Side-chain swaps in a minibinder against Endonuclease III

This site on Endonuclease III, a DNA repair enzyme from Bacillota, posed a mixed chemical problem. Exposed hydrophobic side chains lay among lysines, arginines and loops with polar backbone, so a binder had to cover greasy surface without stranding polar groups away from water. No binding was measured, and all structures and outcomes here were computed predictions.

Target sequence: MKKSEIPILLSHLEQLYPDASCELVHRNAFELLIAVILSAQCTDKLVNQVTPGLFAKYPKPEDFLSLSQEELENEIRKIGLFRSKAKHILETCQILVSEHNGEVPNDYDALVNLPGVGRKTANVVMSNAFGVPAIAVDTHVNRLSHRLGLTKANNVLGTERDLMRKLPKEKWTFAHHALILHGRRVCFARSPKCEICPMQEICAYFKAEQKNAEKTRSGRR

Starting binder, 63 residues: QHIHLSFKSEEEYFKSFDEFSKELEQIIEEYKASGGDQKLLAKIEEYYPILFAYYEYFDKYLQ

The predicted pose of the binder on its target:
């Protein structure tokens, strides 16, 4: 994708997904951190059904530390991997209380060192709770960035670097959410709905498909 | 999807889900203890579609 096409890409995403944002319901950084830990291998919809009741009872890290492992497991039993998630939440709450004065640190390196918090989780917290622009690569972002021609990298870290280089920093958080929504709704892994995609003119995948179809119609094979 | 779960009650669903979750978490612990055995990783990845079938069932029938 040419550098001059990036504004066109962003304009299309903004028209399709004007409200692209984190779908996890939260009121502060702590609620977001816990919600993102719960969301691993889970849906935002299911997490959002659990977290309002959970945070009504346990609004702060100190409140979670009043729970046993088994008691927290019972509170989150609808969510897959709930035993490991309960363990990580209690360990993370202990670290927040003992090392961060009961507050979620506004520090990426501190976040990734929390139990149950990887690079994706830390980026979501930094961008959505602390306003630090970030773009995380999941399966949707990876597929769309390759199809659109934003990257040729063969790993997640290289894909992330290419996106950060090509996209304006102030658009990273928006582009992250918009690409996920587009991958879920239009640009499927199998049989992408290119006929309804407004980004055909700038999409490397679509241009390659169109060129192959023209070659076939022009009487070769 | 391709995985269709059926339960007679919410109680049966949660009993099944608890046992499935315990199995999956045990395999993940074995994977970690092995230092990342690829056979165990492949097994974990087979469980994820089943996990999402549980979520789909809950969303359709138990909300």

The binder met the site with two helices. Each round applied one or more swaps to the baseline, meaning the best design up to that point.

Round 1 made Y55E in helix 2. The tyrosine had rested against target C42, L46 and G80 and hydrogen-bonded to the backbone of Q41 and G80. For Y55E, predicted binding was far lower, and the binder had no reliable placement. Glutamate probably could replace neither the ring's packing nor the hydroxyl's ability to donate a hydrogen bond.

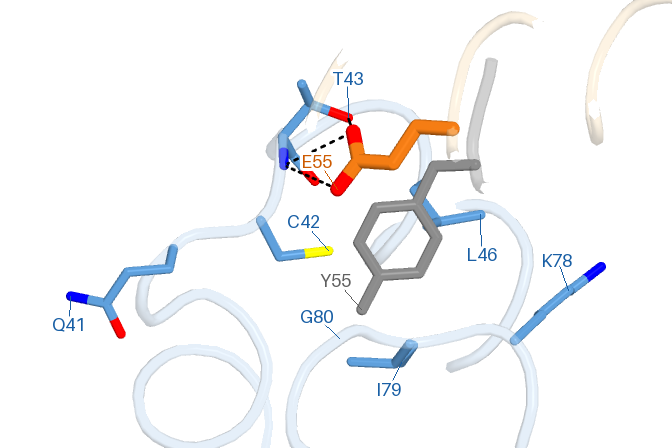
Y55E near target Q41, C42, L46 and G80, with the old side chain gray, the new one orange and target residues blue. Here and below, any dashes link polar atoms that lie close in one sampled model; the description keeps to bonds found in a majority of the models.

Round 2 combined F17Y+A42K+F52E. Binder F17, in helix 1, had touched target K78 and I79. In helix 2, A42 had no lasting contact, while F52 covered target Q41, C42 and T43. The predicted change in binding was a large decrease, and the docking became uncertain. Trading the F52 ring for a charge was a plausible cause, though the swaps were not tested apart.

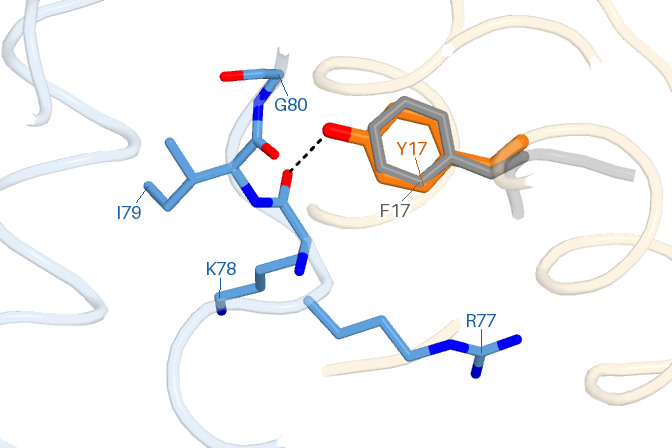
F17Y beside target R77, K78, I79 and G80.

Round 3 tried S21I in helix 1, where the small serine had sat against target F82. This amounted to a major downgrade in predicted binding. No convincing complex emerged, perhaps because a branched, nonpolar side chain fitted poorly so near the target's backbone.

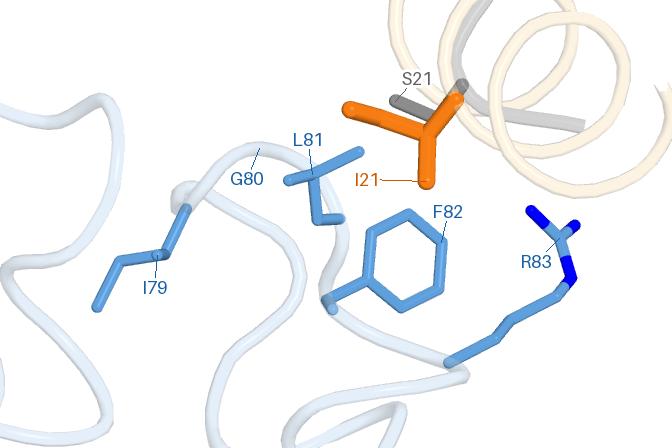
S21I overlaid on the baseline pose, near target G80, L81 and F82.

Round 4 made L51K in helix 2, at a leucine that only grazed target Q41 and G80. With L51K in place, modelled binding was much weaker than for the baseline, with no dependable pose. Such light contacts did not explain the loss, although an added positive charge may have suited this basic surface badly.

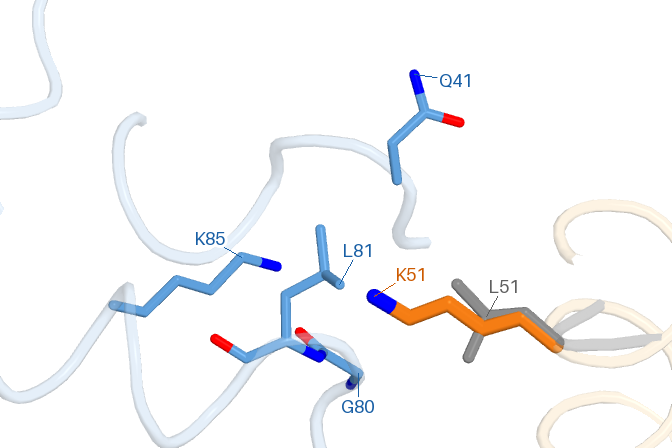
L51K overlaid on the baseline pose, near target Q41, G80 and K85.

Round 5 changed helix 1 with D18I+E25D+I28V. Binder D18 had brushed target F82 and R83, and I28 had leaned on target L81. Binder E25 had lain against target L81 and R83 while hydrogen-bonding to the backbone of F82, R83 and S84. Recognition of the target was predicted to deteriorate sharply, and no new contacts could be trusted. The shorter aspartate may have failed to reach that backbone, but either other swap could have contributed.

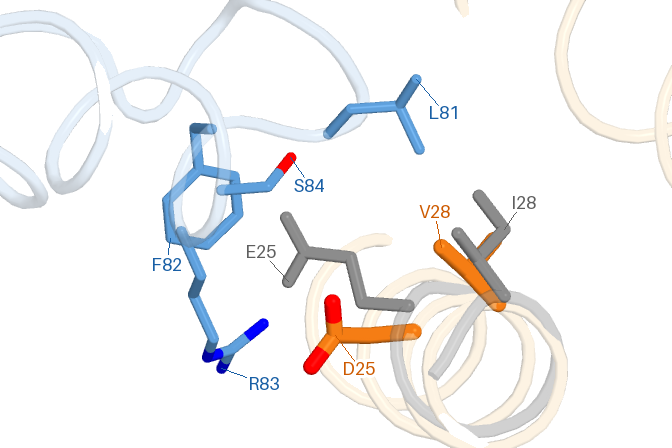
E25D and I28V overlaid on the baseline pose, near target L81 to S84.

Round 6 replaced the same backbone-binding glutamate on its own, with E25R. Once it was introduced, the design became a far weaker binder in the prediction and lacked a settled pose. Target F82 to S84 began a helix, where exposed backbone NH groups generally favor a negative hydrogen-bond acceptor. Arginine offered the opposite, and probably repelled target R83 as well.

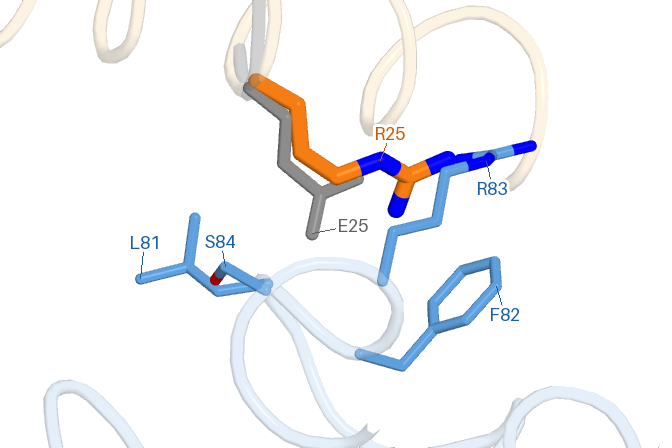
E25R overlaid on the baseline pose, near target F82, R83 and S84.

Round 7 made F14W+D59E+Q63V. Binder F14, in helix 1, had touched target R77 and K78. D59, in helix 2, had formed a salt bridge with target K45, and the terminal Q63 a hydrogen bond with target Q49. For this set, predicted binding held about steady, and the starting design remained the baseline. W14 kept only target K78, E59 touched target K45 without the salt bridge, and V63 scarcely reached target Q49. The lost contacts seemed dispensable, unless the swaps offset one another.

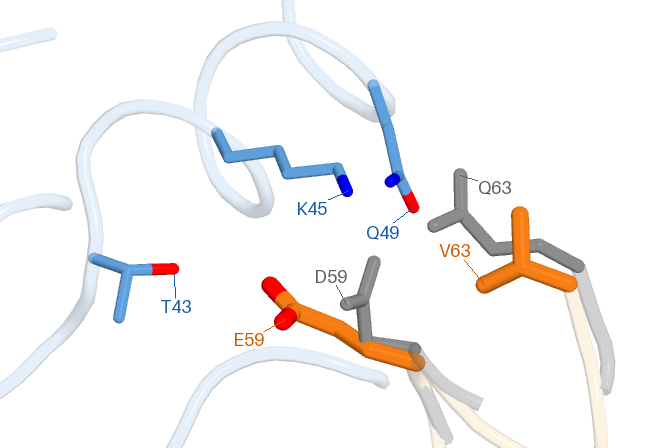
D59E and Q63V with target T43, K45 and Q49.

Round 8 tried F17V, at the ring lying against target K78 and I79. The computed effect on binding was a steep decrease, leaving the binder's position unresolved. Valine was still hydrophobic, which suggested that this position also needed the reach or flat face of phenylalanine.

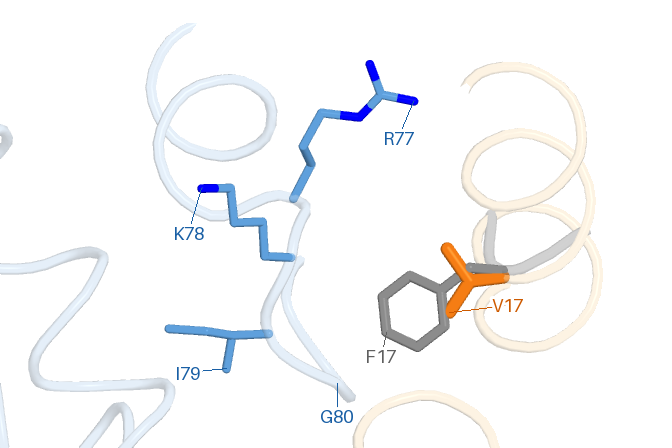
F17V overlaid on the baseline pose, near target K78 and I79.

Round 9 combined F17L+E25Q+Y48R. Binder F17 had met target K78 and I79, E25 had held the start of the target helix, and Y48, in helix 2, had touched target Q41. The set was a severe downgrade to modelled binding and gave no credible pose. Losing two rings and the negative charge at position 25 could all have mattered, and their shares could not be separated.

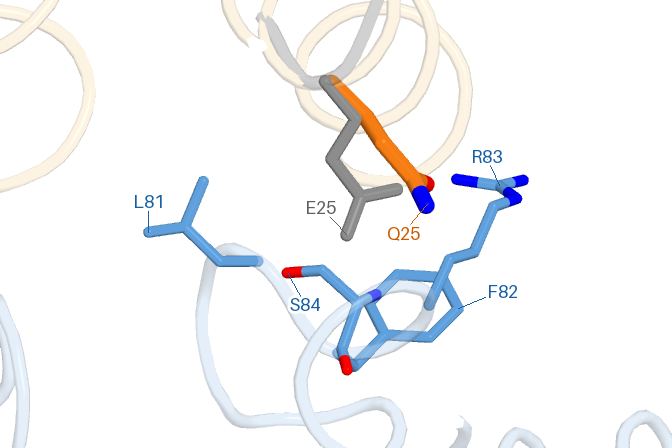
E25Q overlaid on the baseline pose, near target L81 to S84.

Round 10 made Y61N, at a helix 2 tyrosine with no persistent target contact. With Y61N in place, predicted binding was stronger than for the baseline, and the swap was carried forward. N61 made no steady contact either, but binder F17 now also touched target F82. A small shift in how the helices sat may have been responsible, since nothing at position 61 explained the gain directly.

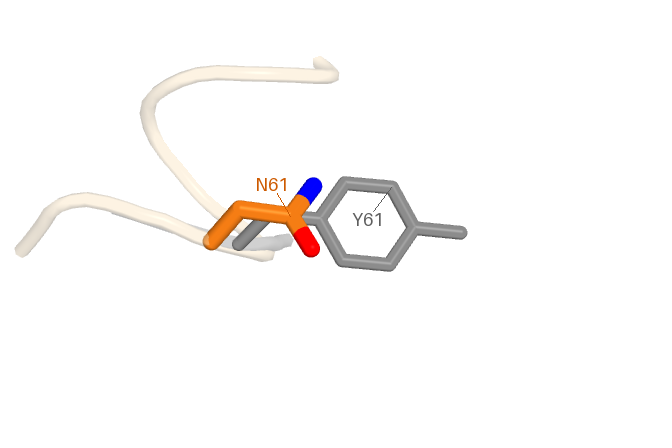
Y61N, with no target residue close enough to be drawn.

Round 11 tried F58Y in helix 2, where the ring had rested on target L46 and K78. Recognition was expected to continue essentially unaltered, so the swap was not kept. Y58 retained that packing and added a hydrogen bond to target K78. The bond may have gained little over those both groups could make with water.

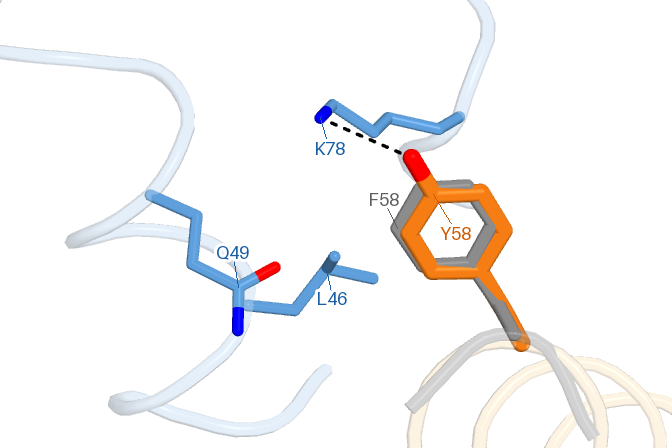
F58Y with target L46, Q49 and K78.

Round 12 made P49V+F58Y+K60E in helix 2. Neither P49 nor K60 had consistently touched the target, while F58 lay on target L46 and K78. Once these were introduced, the design was predicted to bind much more weakly and could not be placed with confidence. Because F58Y alone had been neutral, suspicion fell on P49V or K60E, possibly acting through the helix's shape or charge.

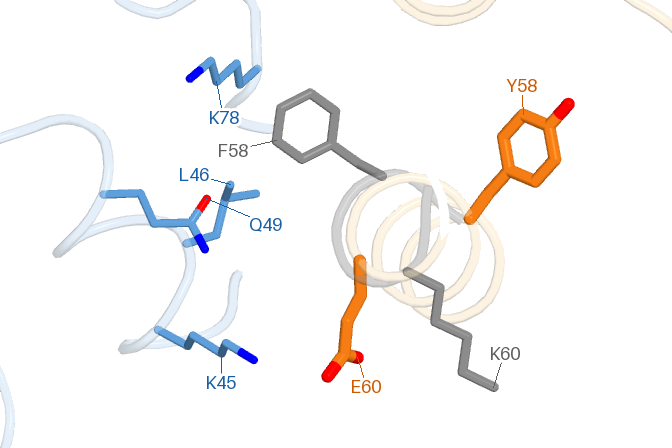
F58Y and K60E overlaid on the baseline pose, near target K45, L46 and K78.

Round 13 tried E25W. In this baseline the glutamate had a salt bridge to target R83 besides its packing and backbone hydrogen bonds. For E25W, computed binding was much lower, with no well-defined complex. A bulky, neutral indole presumably could not stand in for the carboxylate at the start of the target helix.

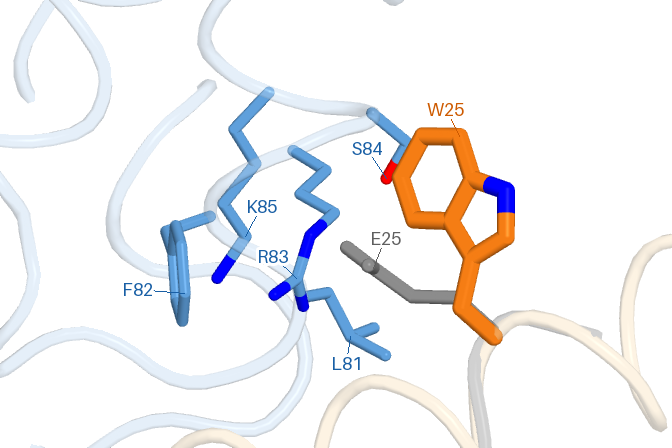
E25W overlaid on the baseline pose, near target L81 to K85.

Round 14 made F17E, at the ring that now touched target K78, I79 and F82. The predicted change in binding was a large drop, and no trustworthy pose remained. Any attraction to target K78 was probably outweighed by lost packing and the cost of putting a charge against hydrophobic side chains.

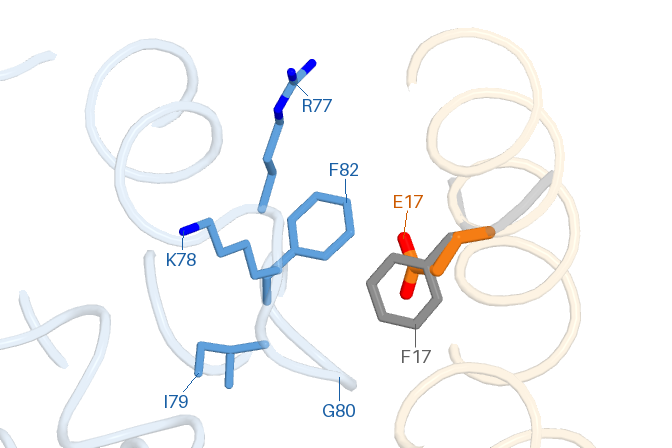
F17E overlaid on the baseline pose, near target K78, I79 and F82.

Round 15 combined F14L+F17V+D59H. Between them, the two rings had covered target R77, K78, I79 and F82, while D59 had paired with target K45. This was a heavy downgrade to expected binding, with the interface left undefined. F17V had done similar damage alone in the starting design and might have sufficed here, so little could be learned about the other swaps.

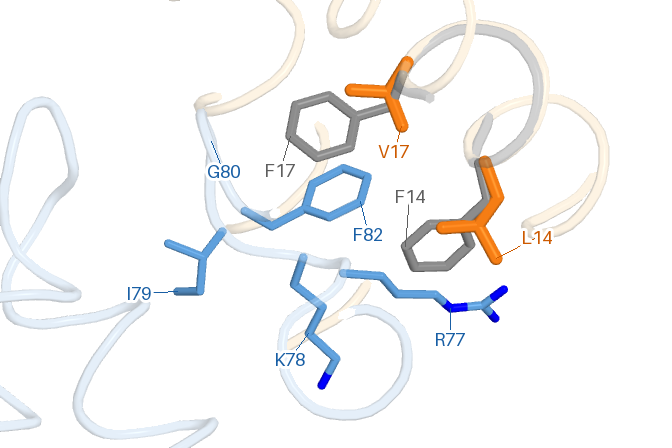
F17V and F14L overlaid on the baseline pose, near target R77, K78 and I79.

Round 16 made F17W+D18E+K22G in helix 1. Binder F17 had touched target K78, I79 and F82. D18 had formed a salt bridge with target R83, and K22 had lain against that arginine despite their like charges. With these in place, predicted binding was far weaker than for the baseline, and the pose was unreliable. Tryptophan may have been too large, or glycine may have loosened the helix, but no swap was isolated.

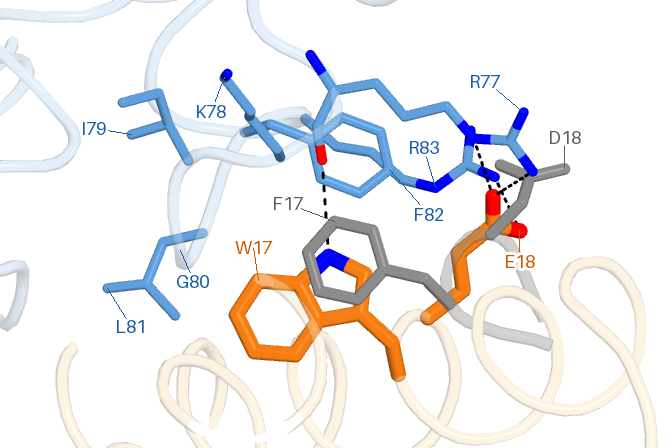
F17W and D18E with target K78, I79, F82 and R83.

Round 17 tried F14Y+F52E+F58Y. Binder F14 had touched target R77 and K78, F52 target Q41 to T43, and F58 target L46 and K78. Recognition was predicted to worsen greatly, with no clear docking. Both sets containing F52E had now fared badly, which pointed to a need for that ring without proving it.

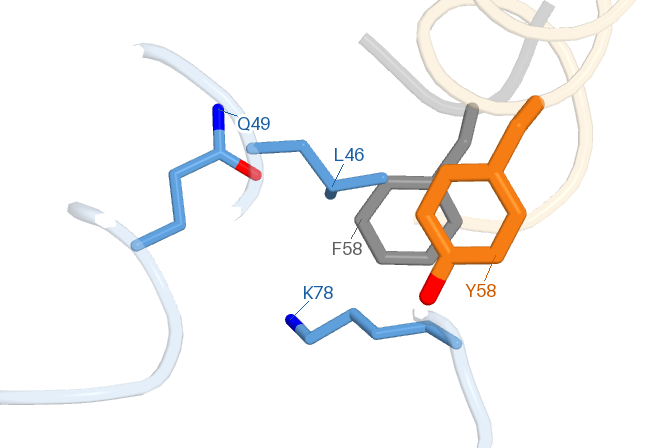
F58Y beside target L46, Q49 and K78.

Round 18 combined S21N+I27L+F58Y. Binder S21 had touched target F82, I27 in helix 1 had no regular contact, and F58 lay on target L46 and K78. Once these were introduced, the design became a far tighter binder in the prediction, and all three were kept. N21 touched target G80 and F82 and hydrogen-bonded to the backbone of L81. L27 stayed out of the interface, and Y58 kept its packing without the hydrogen bond of round 11. Binder F17 traded target F82 for G80, and Y55 gained packing against target Q41. Since F58Y alone had been neutral, the new backbone bond was the likeliest explanation, though I27L could have helped. Asparagine offered polar backbone a partner, which the similarly sized isoleucine of round 3 could not.

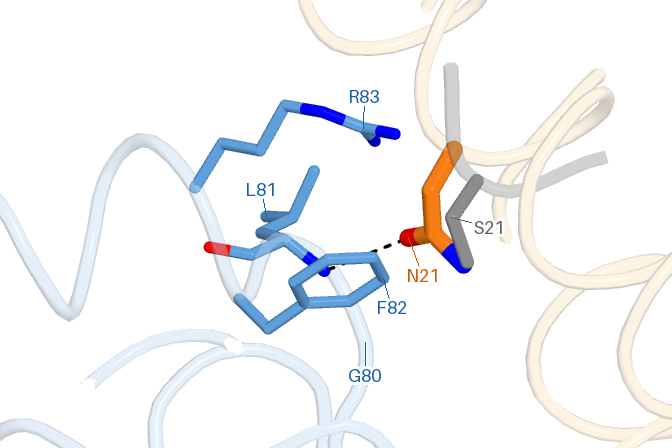
S21N with target G80, L81, F82 and R83.

The best design overall carried S21N+I27L+F58Y+Y61N. It was predicted to bind far better than the start, with a confidently modelled interface.

Final sequence: QHIHLSFKSEEEYFKSFDEFNKELEQLIEEYKASGGDQKLLAKIEEYYPILFAYYEYYDKNLQ

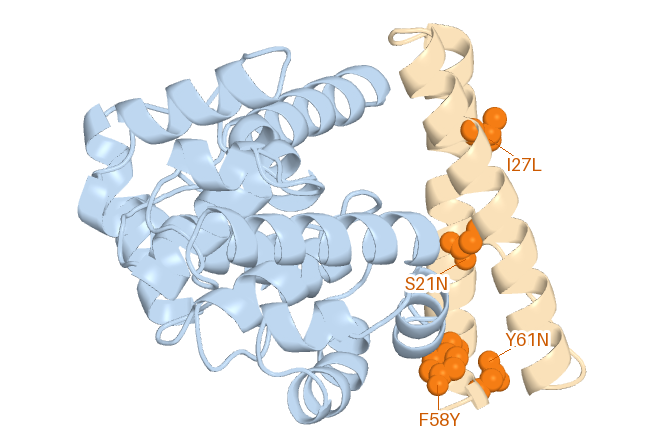
The whole final complex, with the target pale blue, the binder pale orange and side chains that differ from the start as orange spheres.

Taken together, the predictions favored a binder that satisfied the target's backbone and surrounded those bonds with rings. On helix 1, that meant glutamate at 25 for target R83 and S84, phenylalanine at 17 for target K78 to G80, and probably asparagine at 21 for the backbone of target L81, whose side chain met binder L24 and I28. On helix 2, it meant tyrosine at 55 to bridge target Q41 and G80, leucine over lysine at 51 and, less certainly, phenylalanine at 52. Position 58 accepted phenylalanine or tyrosine, positions 14, 59 and 63 tolerated one joint change, and asparagine was preferred to tyrosine at 61 despite making no steady contact.

The predictions disfavored replacing interface rings with carboxylates, shrinking F17, putting isoleucine at 21, and giving up E25 for a positive or bulky side chain. They also suggested care with binder P49 and K60, since lying outside the interface did not make a residue safe to swap.